Nanobody design against a LysM peptidoglycan-binding domain-containing protein

The target is a LysM peptidoglycan-binding domain-containing protein from Bacillota, possibly a single domain of it: MEYLIYRVRKGENAEDVARKTGVAARRICALNNCREEQIEEGVRLLIAQAEGREYVVRPFDSLSSVARRFNVSEKHILENNALTSPTLFIGQKLYV

The starting nanobody, numbered sequentially along its chain, is: QVQLVESGGGLVQAGGSLRLSCAASGFTFSTYNMYWYRQAPGKEREWVAAIIVLINTAEYADSVKGRFTISRDNAKNTVYLQMNSLKPEDTAVYYCYVFNGNQYWGQGTQVTVSA

In silico complex, binder last:
Amino acid sequence: MEYLIYRVRKGENAEDVARKTGVAARRICALNNCREEQIEEGVRLLIAQAEGREYVVRPFDSLSSVARRFNVSEKHILENNALTSPTLFIGQKLYV
Amino acid sequence: QVQLVESGGGLVQAGGSLRLSCAASGFTFSTYNMYWYRQAPGKEREWVAAIIVLINTAEYADSVKGRFTISRDNAKNTVYLQMNSLKPEDTAVYYCYVFNGNQYWGQGTQVTVSA
């Protein structure tokens, strides 16, 4: 997991920041405890750029089973994806 | 009204330590990330440390990692920056920052590290 500080530029919205950083807007907002519309020029956002392989959650996956499959800790997955809960949803994108 | 008030800056010799404080008021302190930034004369303001609420961890700029520790006391609505093994290049005005839907900066506290 690589962290950086992004300073929102003039005319940028959450989608622009997401595109430039490679991190989904919803994940940016979760990490910064904000809504997308609050992302305005000059705001300093903490960005957690996930490294590693993208994985799509399958039926019967759990945080523990995914952690074992990719030989990483559950804490790593939670931090790498800015998750507050171990609950996974089918179709959810994770960076492992 | 949101207020951030830094204190604890001063003059210290290289190798010494200082502890900065940032007293916060006017918002739900415990739910937002807290940050330290610094600005040396003639340079842009740069990020130093963050305490990340979502995952209950702290992160640091490479230049201070291992020397500085950010922490917070939710009962006192205060964030701290423990600065150890100080170097002349740490000389700057240190700012507390929060983004709680709006962005706020403290007034800054001067840290001067002499050789």

All structures and changes in binding described here are computed, and none has been confirmed by measurement.

The Y97->V form of the binder is predicted to grip the target far less tightly. In CDR3, Y97 lies against target R44 and hydrogen-bonds to its backbone. Valine has neither the reach nor the hydroxyl for that job, which may be why the variant cannot be placed reliably on the target.

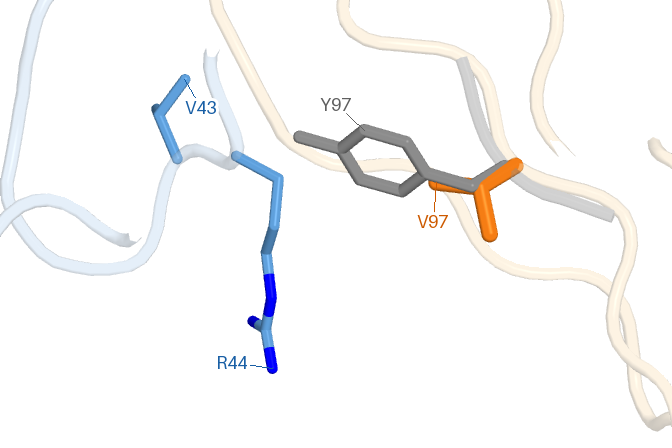
Y97->V overlaid on the earlier pose near target V43 and R44, with the old side chain gray, the new one orange and target residues blue. These views use one predicted model apiece and draw its polar contacts as dashes; some don't hold up in repeat predictions, and the text doesn't count them.

Here is what Y35->L does in the model: it raises affinity. The CDR1 tyrosine touches target I5 and L46 and hydrogen-bonds to target N32. Leucine keeps only the I5 contact, while binder I55 gains one with target Y3. A smaller aliphatic side chain may fit this hydrophobic patch well enough to outweigh the lost bond. This variant becomes the current lead.

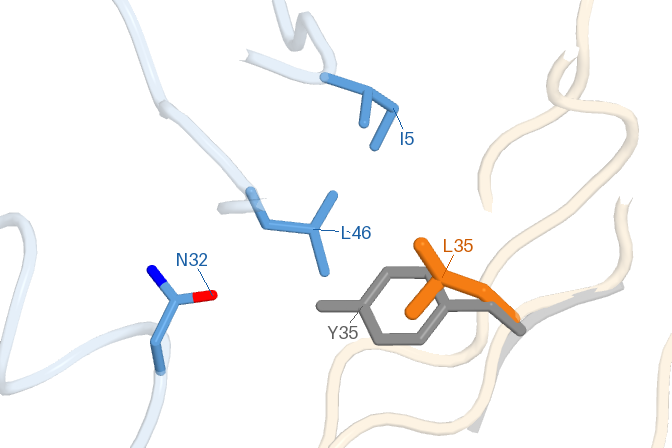
Y35->L beside target I5, N32 and L46.

By the model's reckoning, E59->Q/F99->L is a far weaker binder than the current lead. In CDR2, Q59 retains the contact with target Y3. In CDR3, F99 spans target C34, Q38, V43 and L45, whereas leucine reaches only V43. Binder Y97 also stops resting against R44, although binder Q103 gains backbone hydrogen bonds to the target. Losing the ring is the likelier cause, but it is not isolated here.

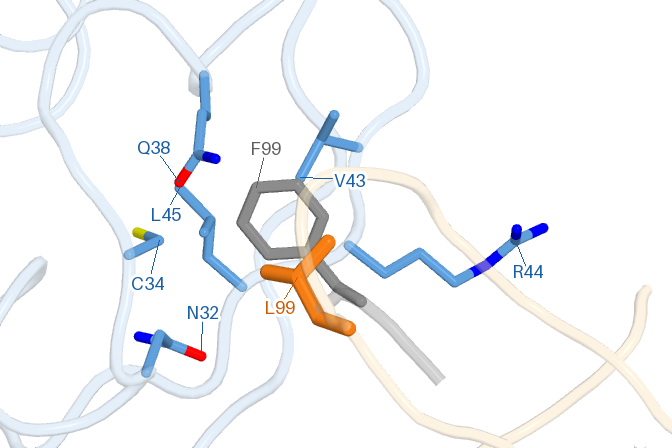
F99->L among target C34, Q38, V43 and L45.

The T31->A/Y97->R form is expected to hold the target far less tightly, and it yields no trustworthy complex. T31 in CDR1 bonds to target N33 through its backbone, which alanine could in principle still do. Arginine at 97 would put a positive charge beside target R44 and remove the tyrosine ring again, making it the more plausible culprit.

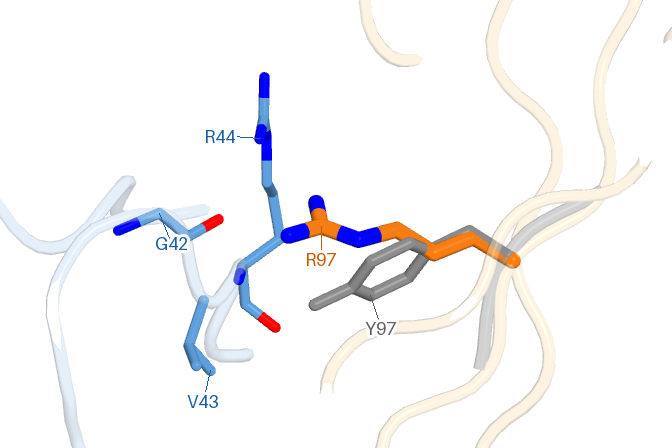
Y97->R overlaid on the earlier pose near target G42, V43 and R44.

With I52->T/I55->V, predicted affinity rises. Of the target's Y3, L31 and L46, position 52 now touches only Y3, and position 55 leaves Y3 and E79 to graze K75. Meanwhile, binder T57 gains a hydrogen bond to target E79 and binder T31 gains one to target N33. Trimming these CDR2 side chains may let the binder settle better, though neither mutation can be credited alone. The pair joins Y35->L in the current lead.

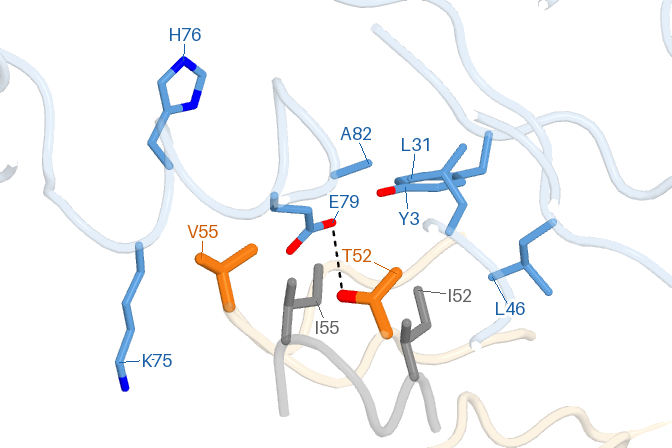
I52->T/I55->V near target Y3, L31, L46, K75 and E79.

The model rates Y32->E/L35->F/T57->I as a far weaker binder than the current lead. In CDR1, E32 adds a hydrogen bond to target N33, and F35 touches I5 and L46 as leucine does. In CDR2, I57 stays against Y3 but cannot hydrogen-bond to E79. Binder T31 loses its bonds to target N33, and T52 loses Y3. These losses may explain the drop, but the blame cannot be divided.

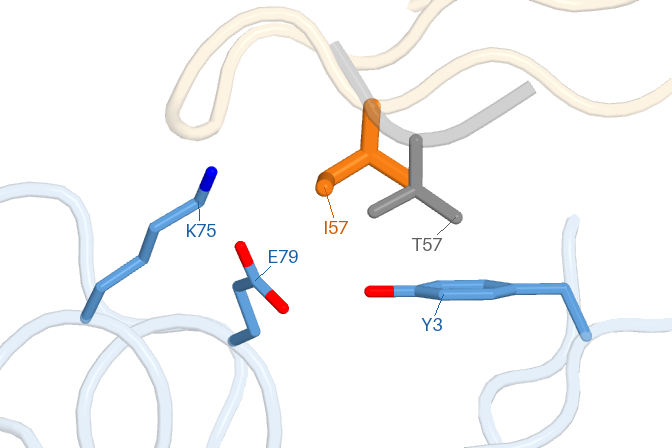
T57->I near target Y3, K75 and E79.

The A50->I form is predicted to grip far less tightly, and its position on the target becomes uncertain. This CDR2 alanine only brushes target I5 and L46. Isoleucine might seem a good partner for them, but there is probably no room for a bulky branched side chain.

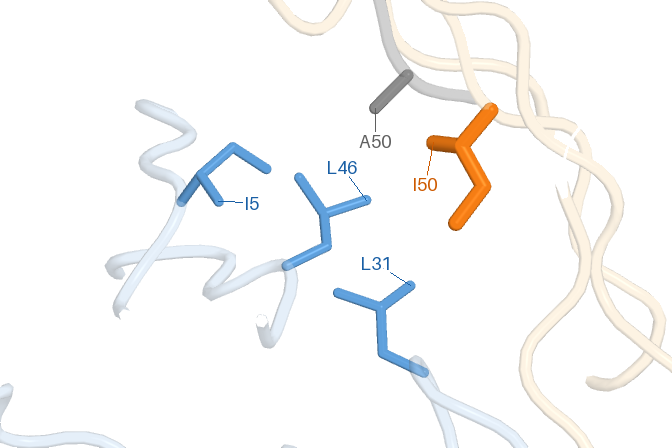
A50->I near target I5, L31 and L46.

E59->L leaves computed affinity about unchanged. Leucine stays against target Y3 but gives up the glutamate's hydrogen bond to that residue's backbone. Binder L54 picks up target A82, L83 and T84, while T52 loses Y3. The charge at 59 appears dispensable, but the current lead keeps its glutamate.

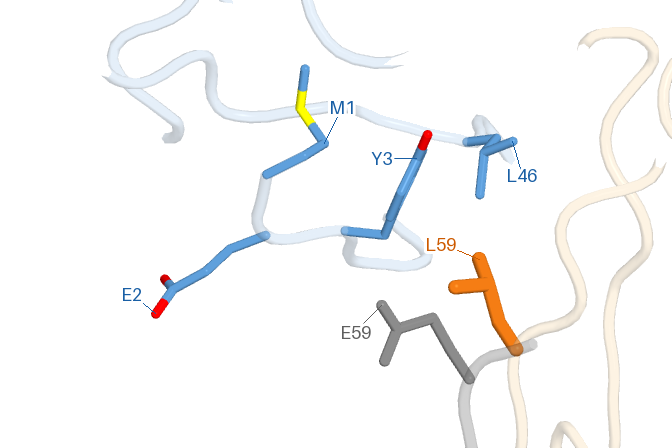
E59->L near target M1, E2, Y3 and L46.

By the model's reckoning, L35->M is about as good a binder as the current lead. Leucine here touches target I5 and L46, and the longer methionine adds R44 and L45. The wider reach brings no clear gain, perhaps because ordering a flexible chain has a cost, and leucine stays.

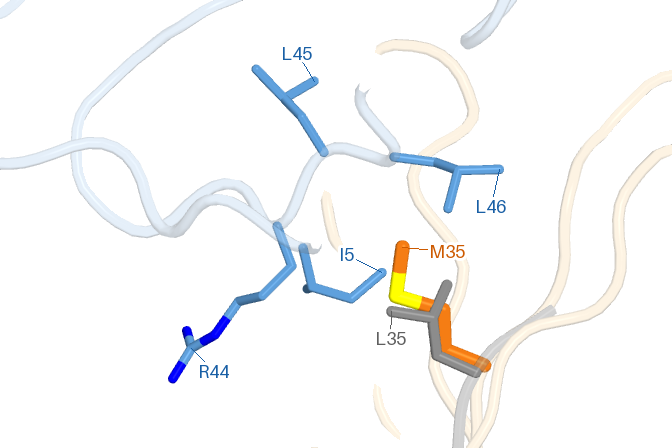
L35->M beside target I5, R44, L45 and L46.

The L35->M/T57->S/Q103->T form is expected to grip about as tightly as the current lead. M35 again reaches target R44. S57 loses the bond to E79 and only skims Y3. In CDR3, T103 gives up the glutamine's bonds to the backbone of target E41 and V43, retaining a faint touch on V43. Those bonds seem inessential, and the current lead stands.

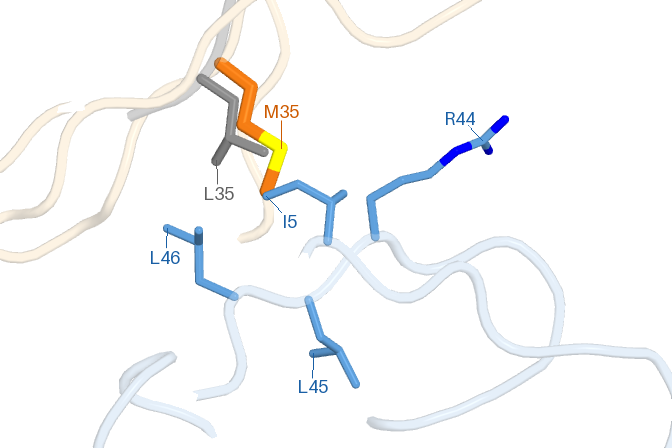
L35->M, from the triple variant, near target I5, R44 and L46.

F99->M sharply lowers predicted affinity and leaves no dependable binding mode. Methionine is hydrophobic too, but lacks the broad, rigid face that phenylalanine presents to target C34, Q38, V43 and L45. This single mutation suggests that shape matters here as well as hydrophobicity.

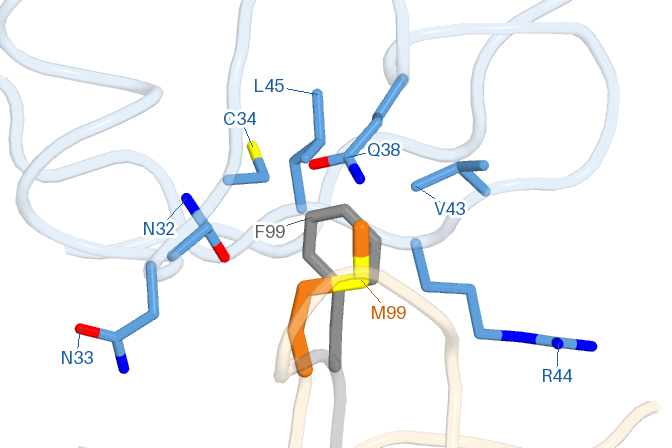
F99->M near target C34, Q38, V43 and L45.

In the model, Y32->F/N56->D/G101->S is a far weaker binder than the current lead. F32 still rests on target N33, D56 in CDR2 loses a faint contact with E79, and S101 in CDR3 gains a hydrogen bond to Q38. The contacts do not explain so large a drop. Repulsion between D56 and target E79, or lost glycine flexibility, could contribute.

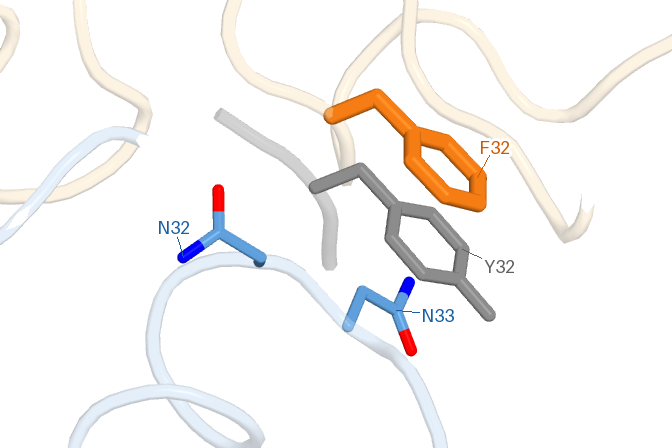
Y32->F beside target N32 and N33.

The L35->M/L54->S/Q103->T form is predicted to grip the target more tightly. M35 adds target R44 to I5 and L46, S54 in CDR2 drops the leucine's contact with E79, and T103 again sheds the backbone bonds. Since M35 and T103 brought no gain alongside S57, suspicion falls on S54, which removes a greasy side chain from beside an acidic one. It is not tested alone, however. All three mutations enter the current lead.

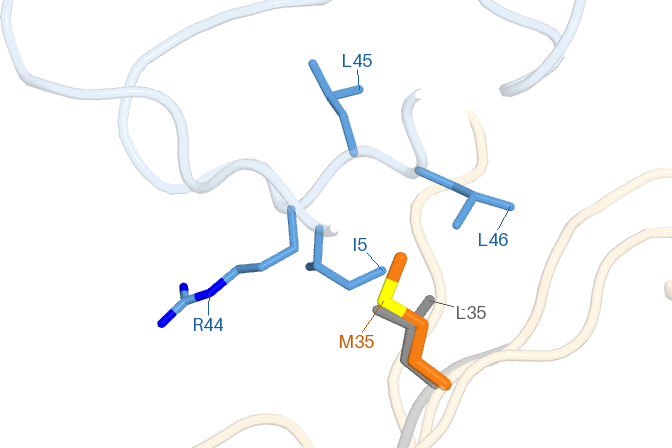
L35->M near target I5, R44, L45 and L46.

Y32->W lowers modelled affinity. Tryptophan lies against target N33 as tyrosine does, but neighboring binder T31 loses a hydrogen bond to that residue. The larger ring may disturb how CDR1 meets this target loop.

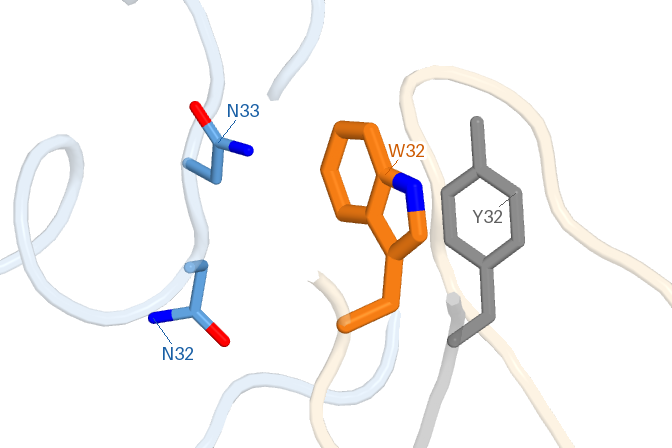
Y32->W beside target N32 and N33.

By the model's reckoning, F99->Q is a far weaker binder than the current lead, with no credible docked arrangement. A flexible polar amide is probably a poor substitute for a ring against target C34, V43 and L45, even with Q38 nearby as a possible partner.

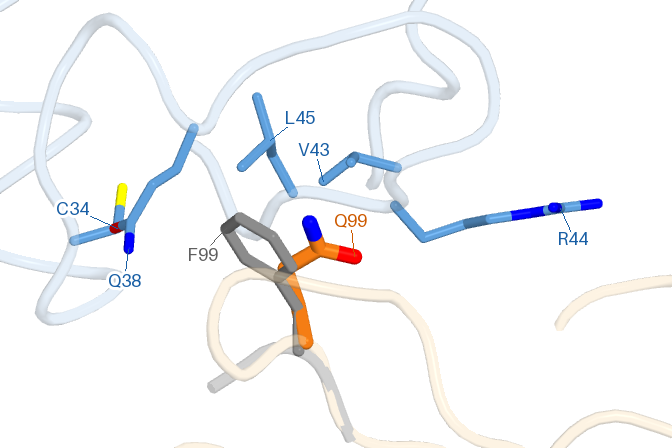
F99->Q overlaid on the earlier pose near target C34, Q38, V43 and L45.

The N33->F/T52->W/G101->H form is expected to hold on far less tightly, and the model cannot settle on a complex. Binder N33 in CDR1 hydrogen-bonds to the backbone of target L31 and, like T52 in the current lead, touches L46. G101 grazes Q38. Three large rings probably crowd the interface, and phenylalanine cannot make the asparagine's bond.

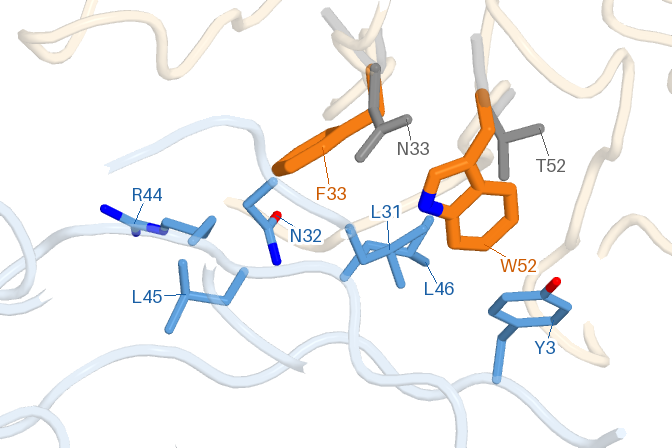
N33->F/T52->W overlaid on the earlier pose near target Y3, L31, N32 and L46.

Y32->L/E59->Y reduces predicted affinity. L32 keeps only slight contact with target N32 and N33, while Y59 reaches L46 as well as Y3. The binder shifts: framework residues W47 and Y60 engage target Y3, but M35 loses R44 and T57 loses Y3. The new contacts apparently do not repay the losses, and either mutation could be responsible.

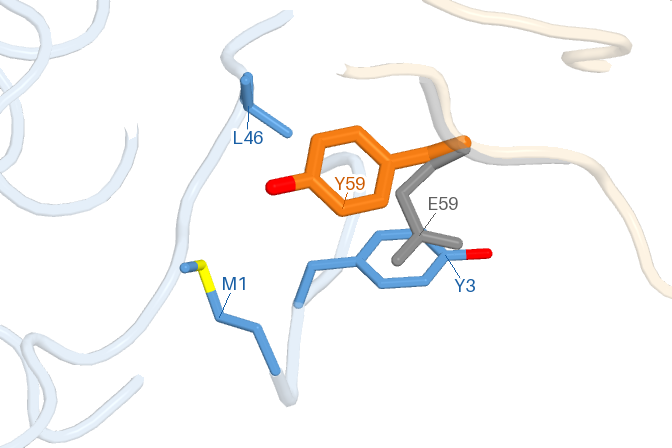
E59->Y near target M1, Y3 and L46, with the old binder overlaid on the new pose.

The model judges T52->M/G101->Q a weaker binder than the current lead. M52 adds target Y3 to L46, and Q101 makes fuller contact with Q38, but binder M35 loses R44. Extra bulk at either position may keep the binder from seating closely.

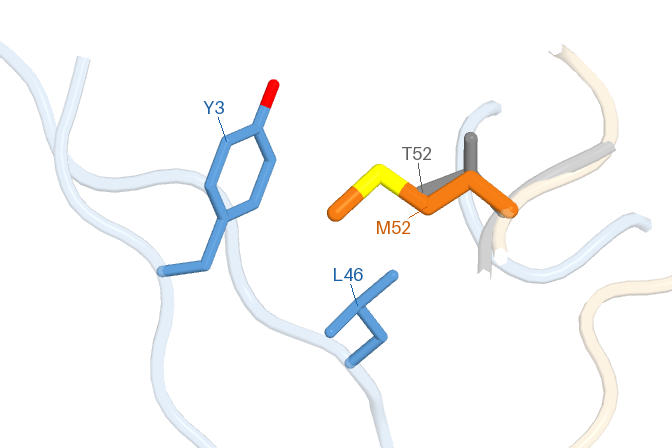
T52->M beside target Y3 and L46.

The N33->V/T57->N form is predicted to grip less tightly. Binder V33 keeps target L46 but loses the hydrogen bond to the L31 backbone. N57 only brushes Y3, while M35 gains L45. Since serine at 57 also loosened the Y3 contact in a variant that held level, the lost bond is the likelier cause.

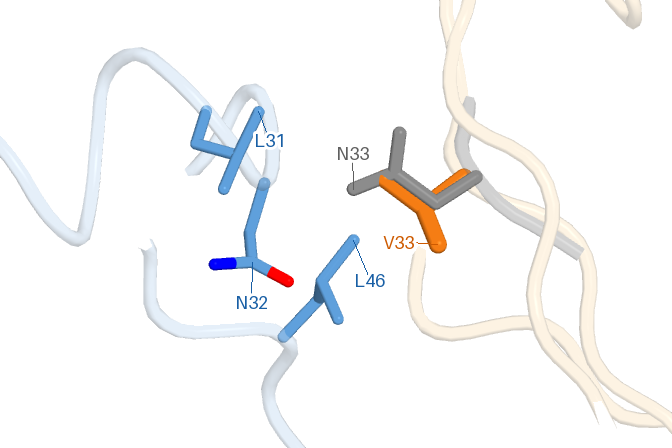
N33->V near target L31, N32 and L46.

The best design overall carries Y35->M/I52->T/L54->S/I55->V/Q103->T. It is predicted to bind far better than the start, with a confidently modelled interface: QVQLVESGGGLVQAGGSLRLSCAASGFTFSTYNMMWYRQAPGKEREWVAAITVSVNTAEYADSVKGRFTISRDNAKNTVYLQMNSLKPEDTAVYYCYVFNGNTYWGQGTQVTVSA

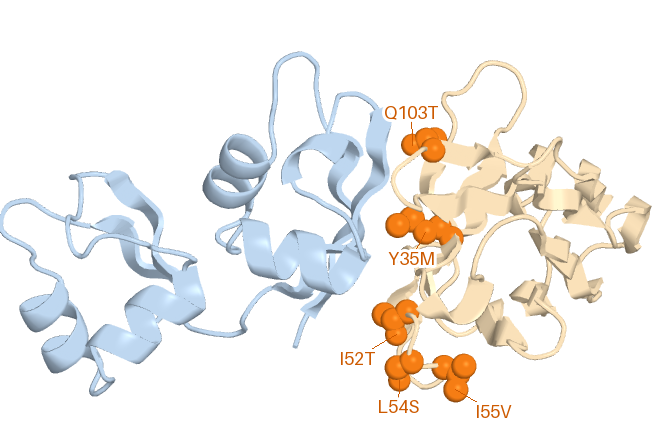
The final complex, with the target pale blue, the binder pale orange and side chains that differ from the start as orange spheres.

The predictions favor a binder that covers the target's strand residues Y3, I5 and V43 to L46, along with the nearby L31 to C34 stretch. The clearest preferences are aromatic: F99 against target C34, Q38, V43 and L45, and Y97 against target R44, which framework Y37 and W105 also contact. Every variant replacing F99 or Y97 is predicted to bind far worse. Over target I5 and L46, leucine or methionine is favored at binder position 35, with a small alanine at 50 and framework W47 alongside I5.

In CDR1, the predictions favor keeping T31 and Y32 against target N33, and binder N33 bonded to the backbone of target L31. In CDR2, they favor smaller residues at 52, 54 and 55, while T57 and E59 cover target Y3 and leucine is tolerated at 59. That preference for small size, like the one for glycine at 101, rests on combined mutations. They disfavor added bulk at 50, tryptophan at 32 and probably a positive charge facing target R44. Extra contacts alone are a poor guide to predicted affinity here, since all three improvements replace at least one side chain with a smaller one.